Designing a minibinder against a Flavobacteriaceae STAS/SEC14 domain-containing protein

The target, which may be one domain of the full protein: MEFEKSKYSKILNYYKIEKPFGNFYLCEHFFIAELSEGIHFDWKMIENVSVDLIDYYGNKTSLGYISNRINSYSIDPHFWNKIDKKYGIFTNSAIVYYNEMMYMNATLEKQFSNINIKRCISLEEAINWVLEKETNK

The starting binder, 83 residues long: MTKLELLKEQYYYLEDKYRRLPGGIPGIKYLPPEEKKFVKEMEYVLTAIKNALKYMLEEGEVEDVEEAKKVIEKAEKLMEEIR

A model of the two together, with the target as the first chain:
């Protein structure tokens, strides 16, 4: 389900960023990405949105990430570690998938990542996952 | 299981799924709309497999260089067939 059509867009405070390659919803302790159908999410796009994320979150050292895959696209599995190495801010992360092929893609990303990624079937599961780490102090 | 073994296993799983689609061994043009979408998404996963293997080769992270190159070649050929 699209974030803006979900109940969570009505109960969470967020700041929306619109890019040619997708929409990003910046919540207090995590952000949600909904990328465009058929793109190859490359390093140039990642750097582009990272400028906005750094500007919004500042010196926050702990941030959850949800990839809500309402559209199908490609990303290289090794990019998760590259992002973590450069920025070092991701904690629990989630991938919400809606079909078998996107589950396979998420499995590759999980296996190639040192980030704690959970493959989820809903936004609810993903939000609970990324908040779980933020609340276990 | 090594990362190379995982990528090989995923490649052969995808190849088998593709070969089992209706219409035998066709180009994508003869598939029903839902199966065309499935094959297009399969191309995304094949791209990920190929690029992960290329990255591992560049970083010297493969125990069997020839096997990695073989899987890359197979993935590229299957992607060409899908187009």
């Amino acid at each position: 389900m699209e974030f803006e059509k979900s109940k969570y867009s009505k109960i969470l405070n967020y700041y929306k960023i619109e890019k040619p390659f997708g929409n990003f919803y910046l919540c207090e302790h995590f952000f949600i990405a909904e990328l465009s159908e058929g793109i190859h999410f490359d390093w140039k796009m990642i750097e582009n949105v990272s400028v906005d994320l750094i500007d919004y979150y500042g010196n926050k050292t702990s941030l959850g990430y949800i990839s809500n895959r309402i559209n199908s696209y490609s990303i290289d599995p090794h990019f998760w570690n590259k992002i973590d190495k450069k920025y070092g801010i991701f904690t629990n992360s989630a991938i919400v998938y809606y079909n078998e092929m996107m589950y396979m893609n998420a499995t590759l990303e999980k296996q190639f990542s040192n980030i704690n990624i959970k493959r989820c079937i809903s936004l609810e599961e993903a939000i609970n996952w990324v908040l779980e780490k933020e609340t276990n102090k | 299981m090594t990362k190379l073994e995982l990528l090989k296993e995923q490649y052969y799983y995808l190849e088998d799924k593709y070969r089992r689609l209706p219409g035998g061994i066709p180009g994508i043009k003869y598939l029903p709309p839902e199966e065309k979408k499935f094959v297009k998404e399969m191309e995304y996963v094949l791209t990920a497999i190929k690029n992960a293997l290329k990255y591992m080769l560049e970083e010297g992270e493969v125990e069997d260089v020839e096997e990695a190159k073989k899987v890359i070649e197979k993935a590229e050929k299957l992607m060409e067939e899908i187009r």

The site has a largely hydrophobic helical face, formed by target M101, M104, L108 and F112. Beside it runs a more polar loop, S72 to D76, leading into P77 and H78. The binder lays helix 1 along the helical face and helix 3 across both regions. All structures and outcomes here come from computation, so they are plausible forecasts that no measurement has checked. Each mutant is made from the incumbent, the best design so far.

1. Q: Up, down, or flat: predicted binding after E41D/Y55W? A: Up, and this mutant becomes the incumbent. On helix 3, the shorter D41 keeps the hydrogen bonds to target S72 and N99. It lies near the like-charged target E37, which gains a salt bridge with binder K37. W55 rests against target H78, as the tyrosine does. Because the edits arrive together, neither can take the credit.

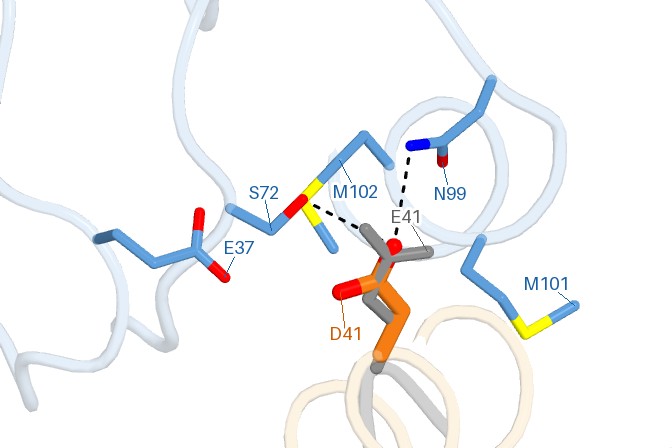
E41D, with the old side chain in gray, the new in orange, and target E37, S72, N99, M101 and M102 in blue. Dashes in these pictures mark polar contacts in a single prediction; the discussion ignores those that don't recur across predictions.

2. Q: Does Y44A improve modelled binding to the target? A: No, it is a regression. On helix 3, Y44 spreads over target G38, S72, Y73, S74 and M102. Alanine only grazes S74, and binder T47 loses its contact with that serine. A methyl group is probably too small to cover these loops.

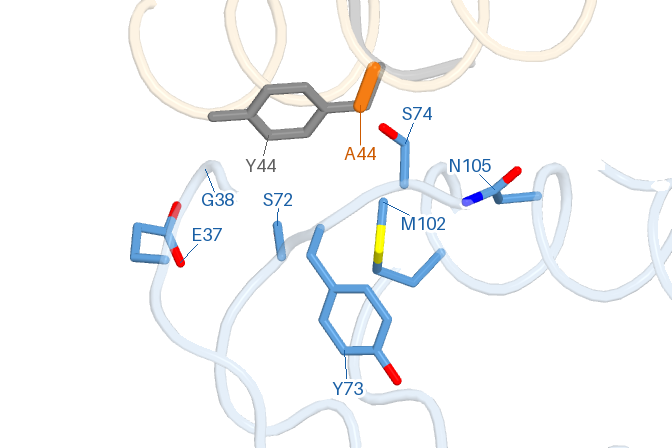
Y44A beside target G38, S72, Y73, S74 and M102.

3. Q: In which direction is Y44E predicted to shift affinity? A: Sharply downward. Glutamate reaches target Y73 and S74 but gives up G38, S72 and M102, and binder T47 again leaves S74. Besides covering less surface, it may be repelled by the nearby target E37.

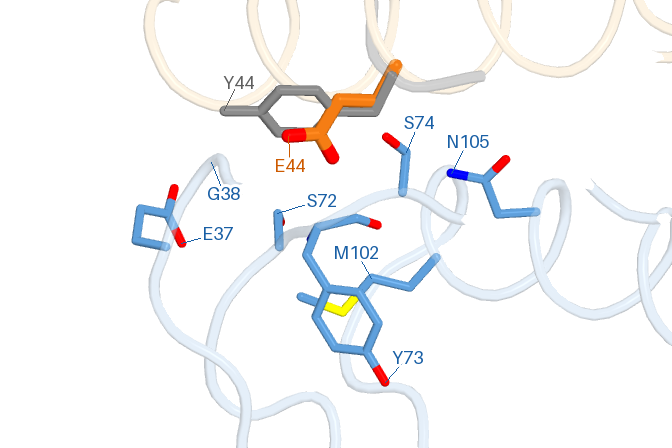
Y44E with target E37, G38, S72, Y73 and S74.

4. Q: Up, down, or flat: expected binding after N51K? A: Down. N51, on helix 3, hydrogen bonds to target D76. Lysine still touches D76 but forms neither that bond nor a salt bridge, while binder T47 and A52 lose target S74 and P77, respectively. The short amide's fit seems to matter more than an opposite charge.

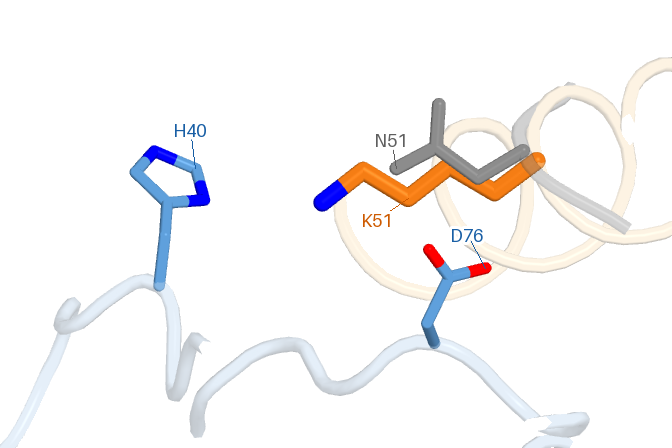
N51K near target H40 and D76.

5. Q: Is L14M/F38Y an improvement in predicted binding? A: No, it is about level, and the incumbent stays. On helix 1, M14 meets target M101 and M104 just as leucine does. On helix 3, Y38 retains target M101 and adds a hydrogen bond to E100, while binder Q10 loses target M104. These conservative edits may each be neutral, or may cancel.

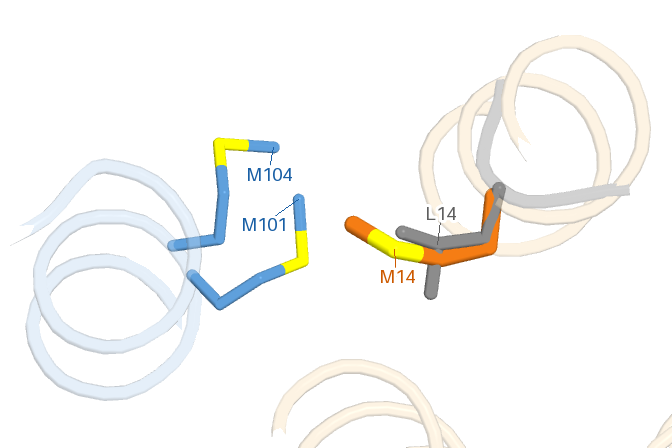
L14M next to target M101 and M104.

6. Q: Which way does Q10F move computed affinity? A: Upward, making this mutant the incumbent. On helix 1, phenylalanine keeps glutamine's contacts with target M104 and L108 and extends to T107. The salt bridge from binder K17 to target E100, present in the starting design, also returns. A nonpolar ring likely suits this hydrophobic patch better than an amide.

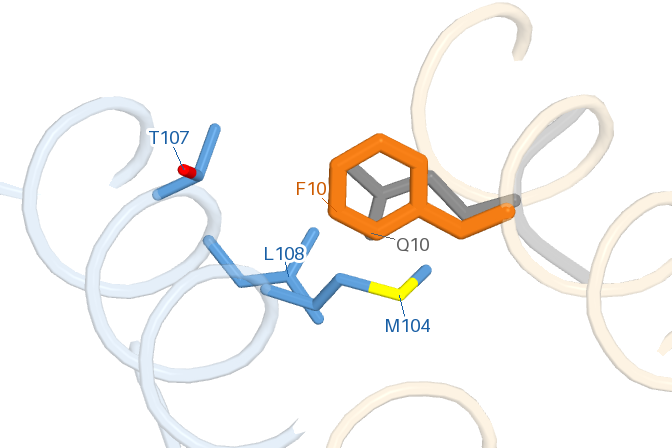
Q10F with target M104, T107 and L108.

7. Q: Up, down, or flat: modelled binding after P32D? A: Flat, so the edit is not kept. Position 32 lies in a binder loop where neither residue makes lasting contact with the target, which probably explains the indifference.

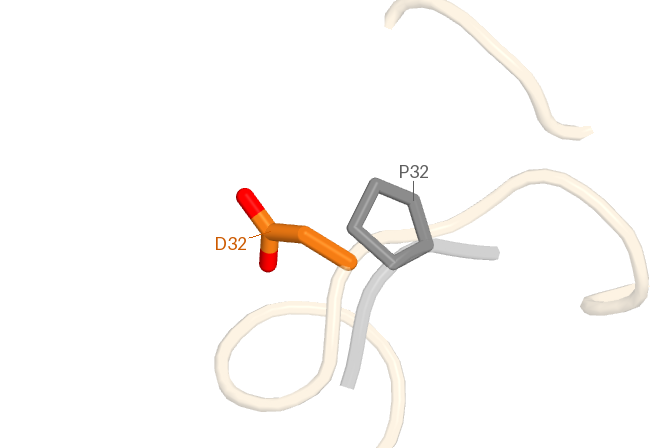
P32D, with no target residue near enough to draw.

8. Q: Is D41S/W55S expected to bind the target better? A: No, it is a large regression. S41 still touches target M101 but drops the hydrogen bonds to S72 and N99, and binder K37 loses target E37 and S72. S55 trades the ring's contacts with target H78 and F112 for a hydrogen bond to D76. Helix 3 appears loosened at two places, despite a new hydrogen bond from binder Y44 to target E37, though this mutant alone cannot divide the blame.

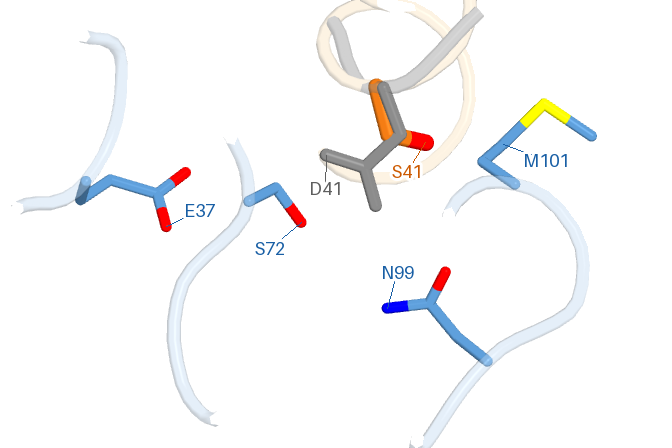
D41S among target E37, S72, N99 and M101.

9. Q: In which direction does F10A/M42F shift predicted affinity? A: Steeply downward. A10 loses target M104 and T107 and only brushes L108. On helix 3, F42 makes fuller contact with target M101 than methionine does. Stripping the ring from position 10 is a likely cause, but the added bulk at 42 cannot be ruled out.

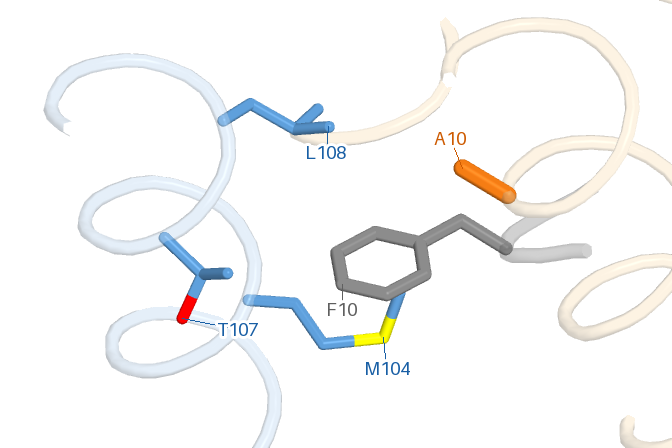
F10A opposite target M104, T107 and L108.

10. Q: Up, down, or flat: computed binding after W55N? A: Down. Tryptophan spans target H78 and F112, whereas asparagine reaches only H78. The salt bridge between binder K17 and target E100 also disappears. A broad ring is probably a better partner for these aromatic residues than a small amide.

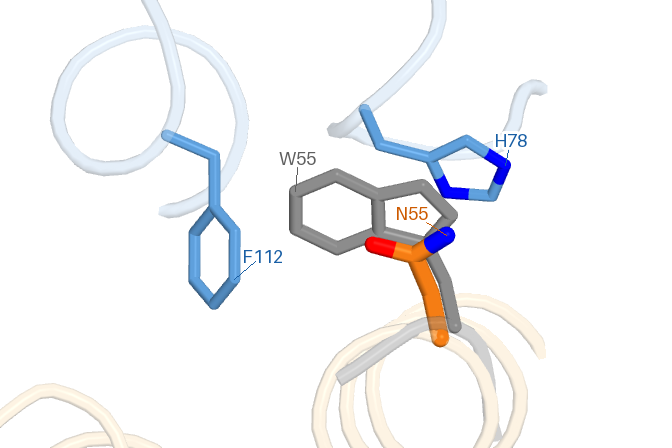
W55N alongside target H78 and F112.

11. Q: Does V45R improve predicted binding? A: No, it is a severe regression. V45, on helix 3, nestles against target M101 and M104. Arginine instead reaches target N105 and hydrogen bonds to the Y73 backbone. Helix 1 is affected too: binder F10, L14 and K17 lose target T107, M104 and E100, respectively. A long, charged side chain seems to disrupt the hydrophobic middle of the interface.

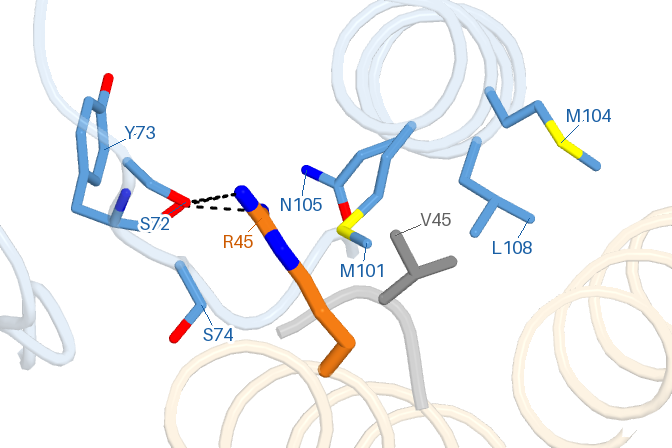
V45R amid target Y73, M101, M104 and N105.

12. Q: Which way is Y44K expected to shift affinity? A: Neither way to any clear degree, so tyrosine stays. Lysine covers the same target G38, S72, Y73, S74 and M102 and adds a salt bridge to target E37. Position 44 thus seems to need reach and a compatible charge more than a ring. Binder T47 loses target S74 here too, so that loss alone is unlikely to explain the earlier setbacks.

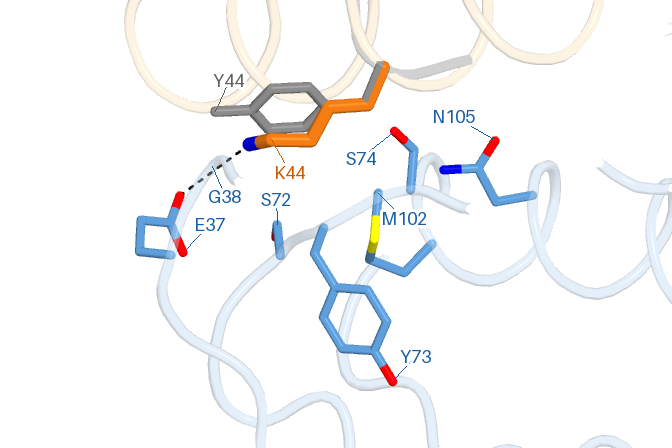
Y44K with target E37, G38, S72, Y73, S74 and M102.

13. Q: Up, down, or flat: predicted binding after L6E? A: Down. L6, on helix 1, lies against target L108 and Q111. Glutamate hydrogen bonds to Q111 but lets go of L108, while binder Y13 and Y44 lose close contact with target E100 and M102, respectively. The polar bond apparently does not repay the lost hydrophobic contact.

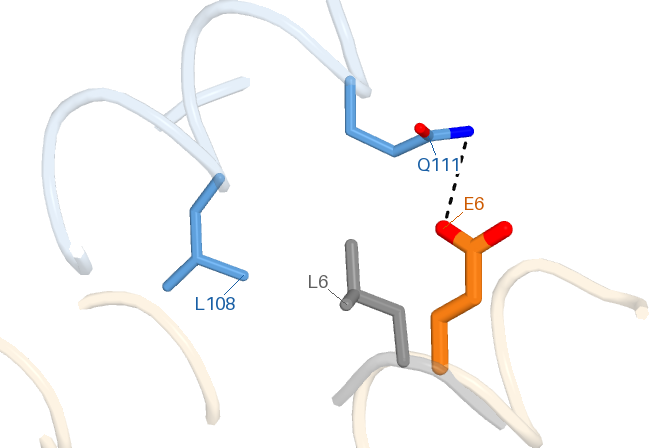
L6E beside target L108 and Q111.

14. Q: Does F10Y/D41Y represent a gain in modelled binding? A: No, a large loss. Y10 leaves target T107 and hydrogen bonds to N105 and the M101 backbone. Y41 swaps the bonds to target S72 and N99 for bonds to N105 and the Y73 backbone. Meanwhile binder L6, L14 and K17 lose target L108, M104 and E100, respectively. Either edit may be pushing the binder into a poorer position, new hydrogen bonds notwithstanding.

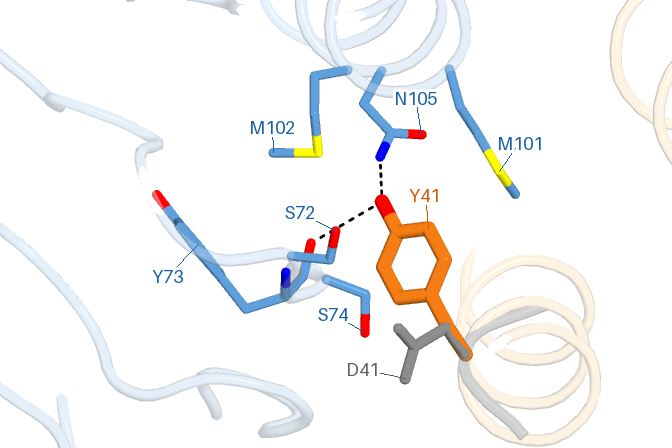
D41Y, with the old binder overlaid on the new pose, near target S72, Y73, M101 and N105.

15. Q: In which direction does V62F move computed affinity? A: Neither; it is essentially unchanged, and valine stays. This binder loop position has no persistent target contact with either side chain, so the extra hydrophobic surface presumably has nothing to engage.

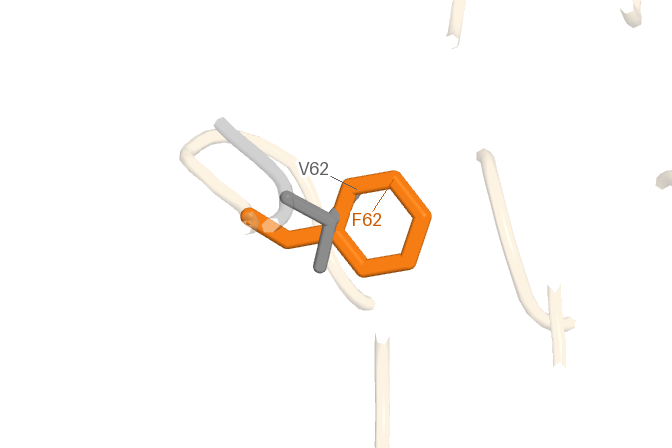
V62F, with no target residue within drawing range.

16. Q: Up, down, or flat: expected binding after D41E/A48Q? A: Flat, and the incumbent stands. E41 preserves the hydrogen bonds to target S72 and N99. On helix 3, A48 touches only target P77, while Q48 adds S74 and hydrogen bonds to N105, E109 and the I75 backbone. However, binder K37 loses target E37 and S72, and binder Y44 exchanges S74 for a hydrogen bond to E37. Gains and losses may balance.

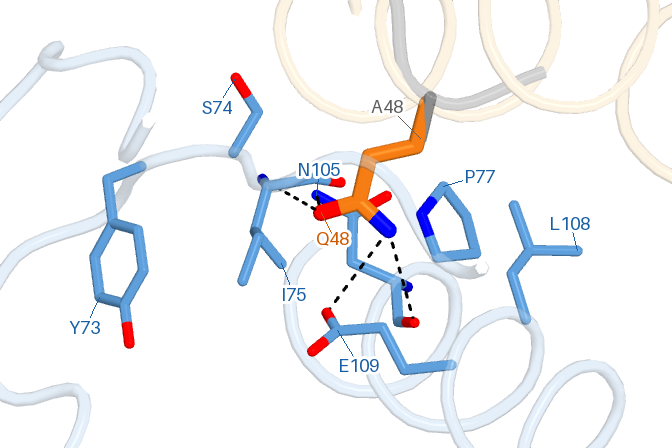
A48Q among target S74, I75, P77, N105 and E109.

17. Q: Does W55S alone improve predicted binding? A: No, it is a regression. Serine keeps target H78 and hydrogen bonds to D76 but misses F112. Binder N51 loses its own bond to D76, and binder A48 and K17 lose target P77 and E100, respectively. The drop is smaller than with D41S/W55S, suggesting that D41S does harm of its own in that pair.

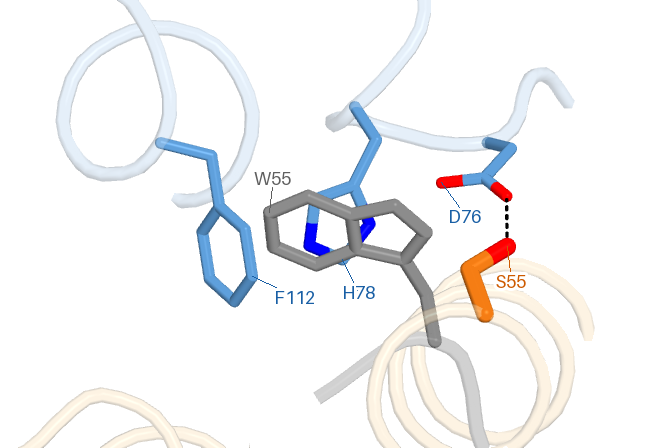
W55S near target D76, H78 and F112.

18. Q: Which way does F38E shift modelled affinity? A: Upward, and this mutant becomes the incumbent. Glutamate gives up phenylalanine's contact with target M101 and sits near the like-charged E100. Binder K17 loses its salt bridge to E100, and binder Y44 loses target M102. These changes look unfavorable, so the contacts do not explain the gain.

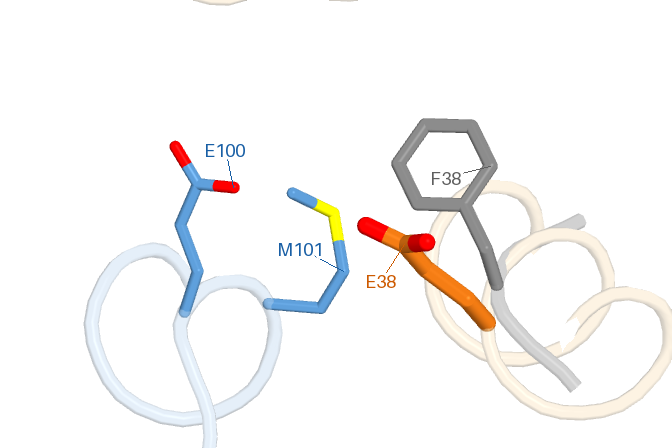
F38E next to target E100 and M101.

19. Q: Up, down, or flat: predicted binding after Y44E on this new incumbent? A: Down, so tyrosine stays. Y44 covers target G38, S72, Y73 and S74, while glutamate holds only Y73. As before, reduced coverage and an acid near target E37 are the likely reasons.

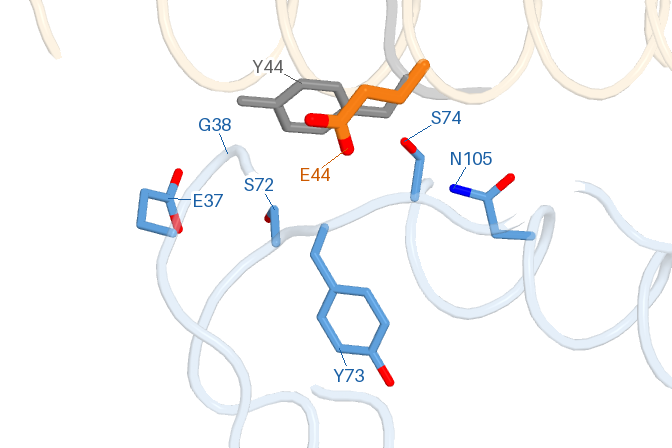
Y44E beside target E37, G38, S72, Y73 and S74.

The best design overall is mutant 18, which carries Q10F/F38E/E41D/Y55W. It is predicted to bind far better than the starting design, and its interface is modelled with confidence.

Its sequence: MTKLELLKEFYYYLEDKYRRLPGGIPGIKYLPPEEKKEVKDMEYVLTAIKNALKWMLEEGEVEDVEEAKKVIEKAEKLMEEIR

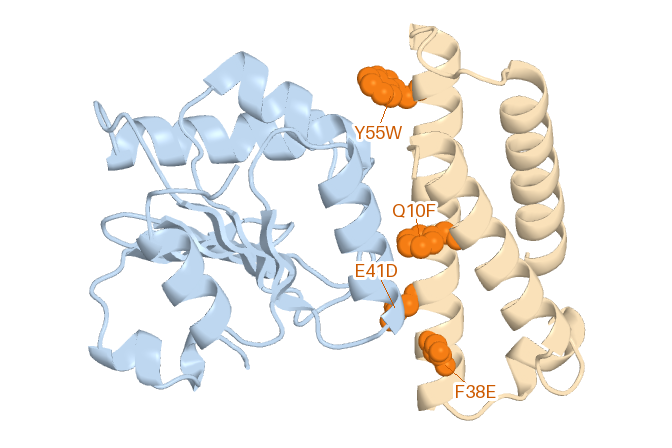
The whole final complex, with the target in pale blue, the binder in pale orange, and side chains that differ from the start as orange spheres.

Against the target's helical face, the predictions favor nonpolar side chains: binder L6 on target L108, F10 across M104, T107 and L108, and a compact V45 on M101 and M104. At binder position 55 they favor a large aromatic residue that reaches both target H78 and F112.

Along the target's loops, they favor an acid at binder position 41 that hydrogen bonds to target S72 and N99, and asparagine at 51 for target D76. Binder position 44 does best with a long side chain that covers the loops without bringing negative charge, with tyrosine and lysine about equal. Glutamate is favored at binder position 38, for reasons that remain unclear.

The predictions argue against glutamate at binder positions 6 and 44, alanine at 44, arginine at 45, lysine at 51 and small polar residues at 55. Alanine or tyrosine at 10 and serine or tyrosine at 41 are suspect, though seen only in paired edits. The loop edits at 32 and 62 make little difference. Above all, the predictions disfavor trading an existing hydrophobic contact for a new hydrogen bond.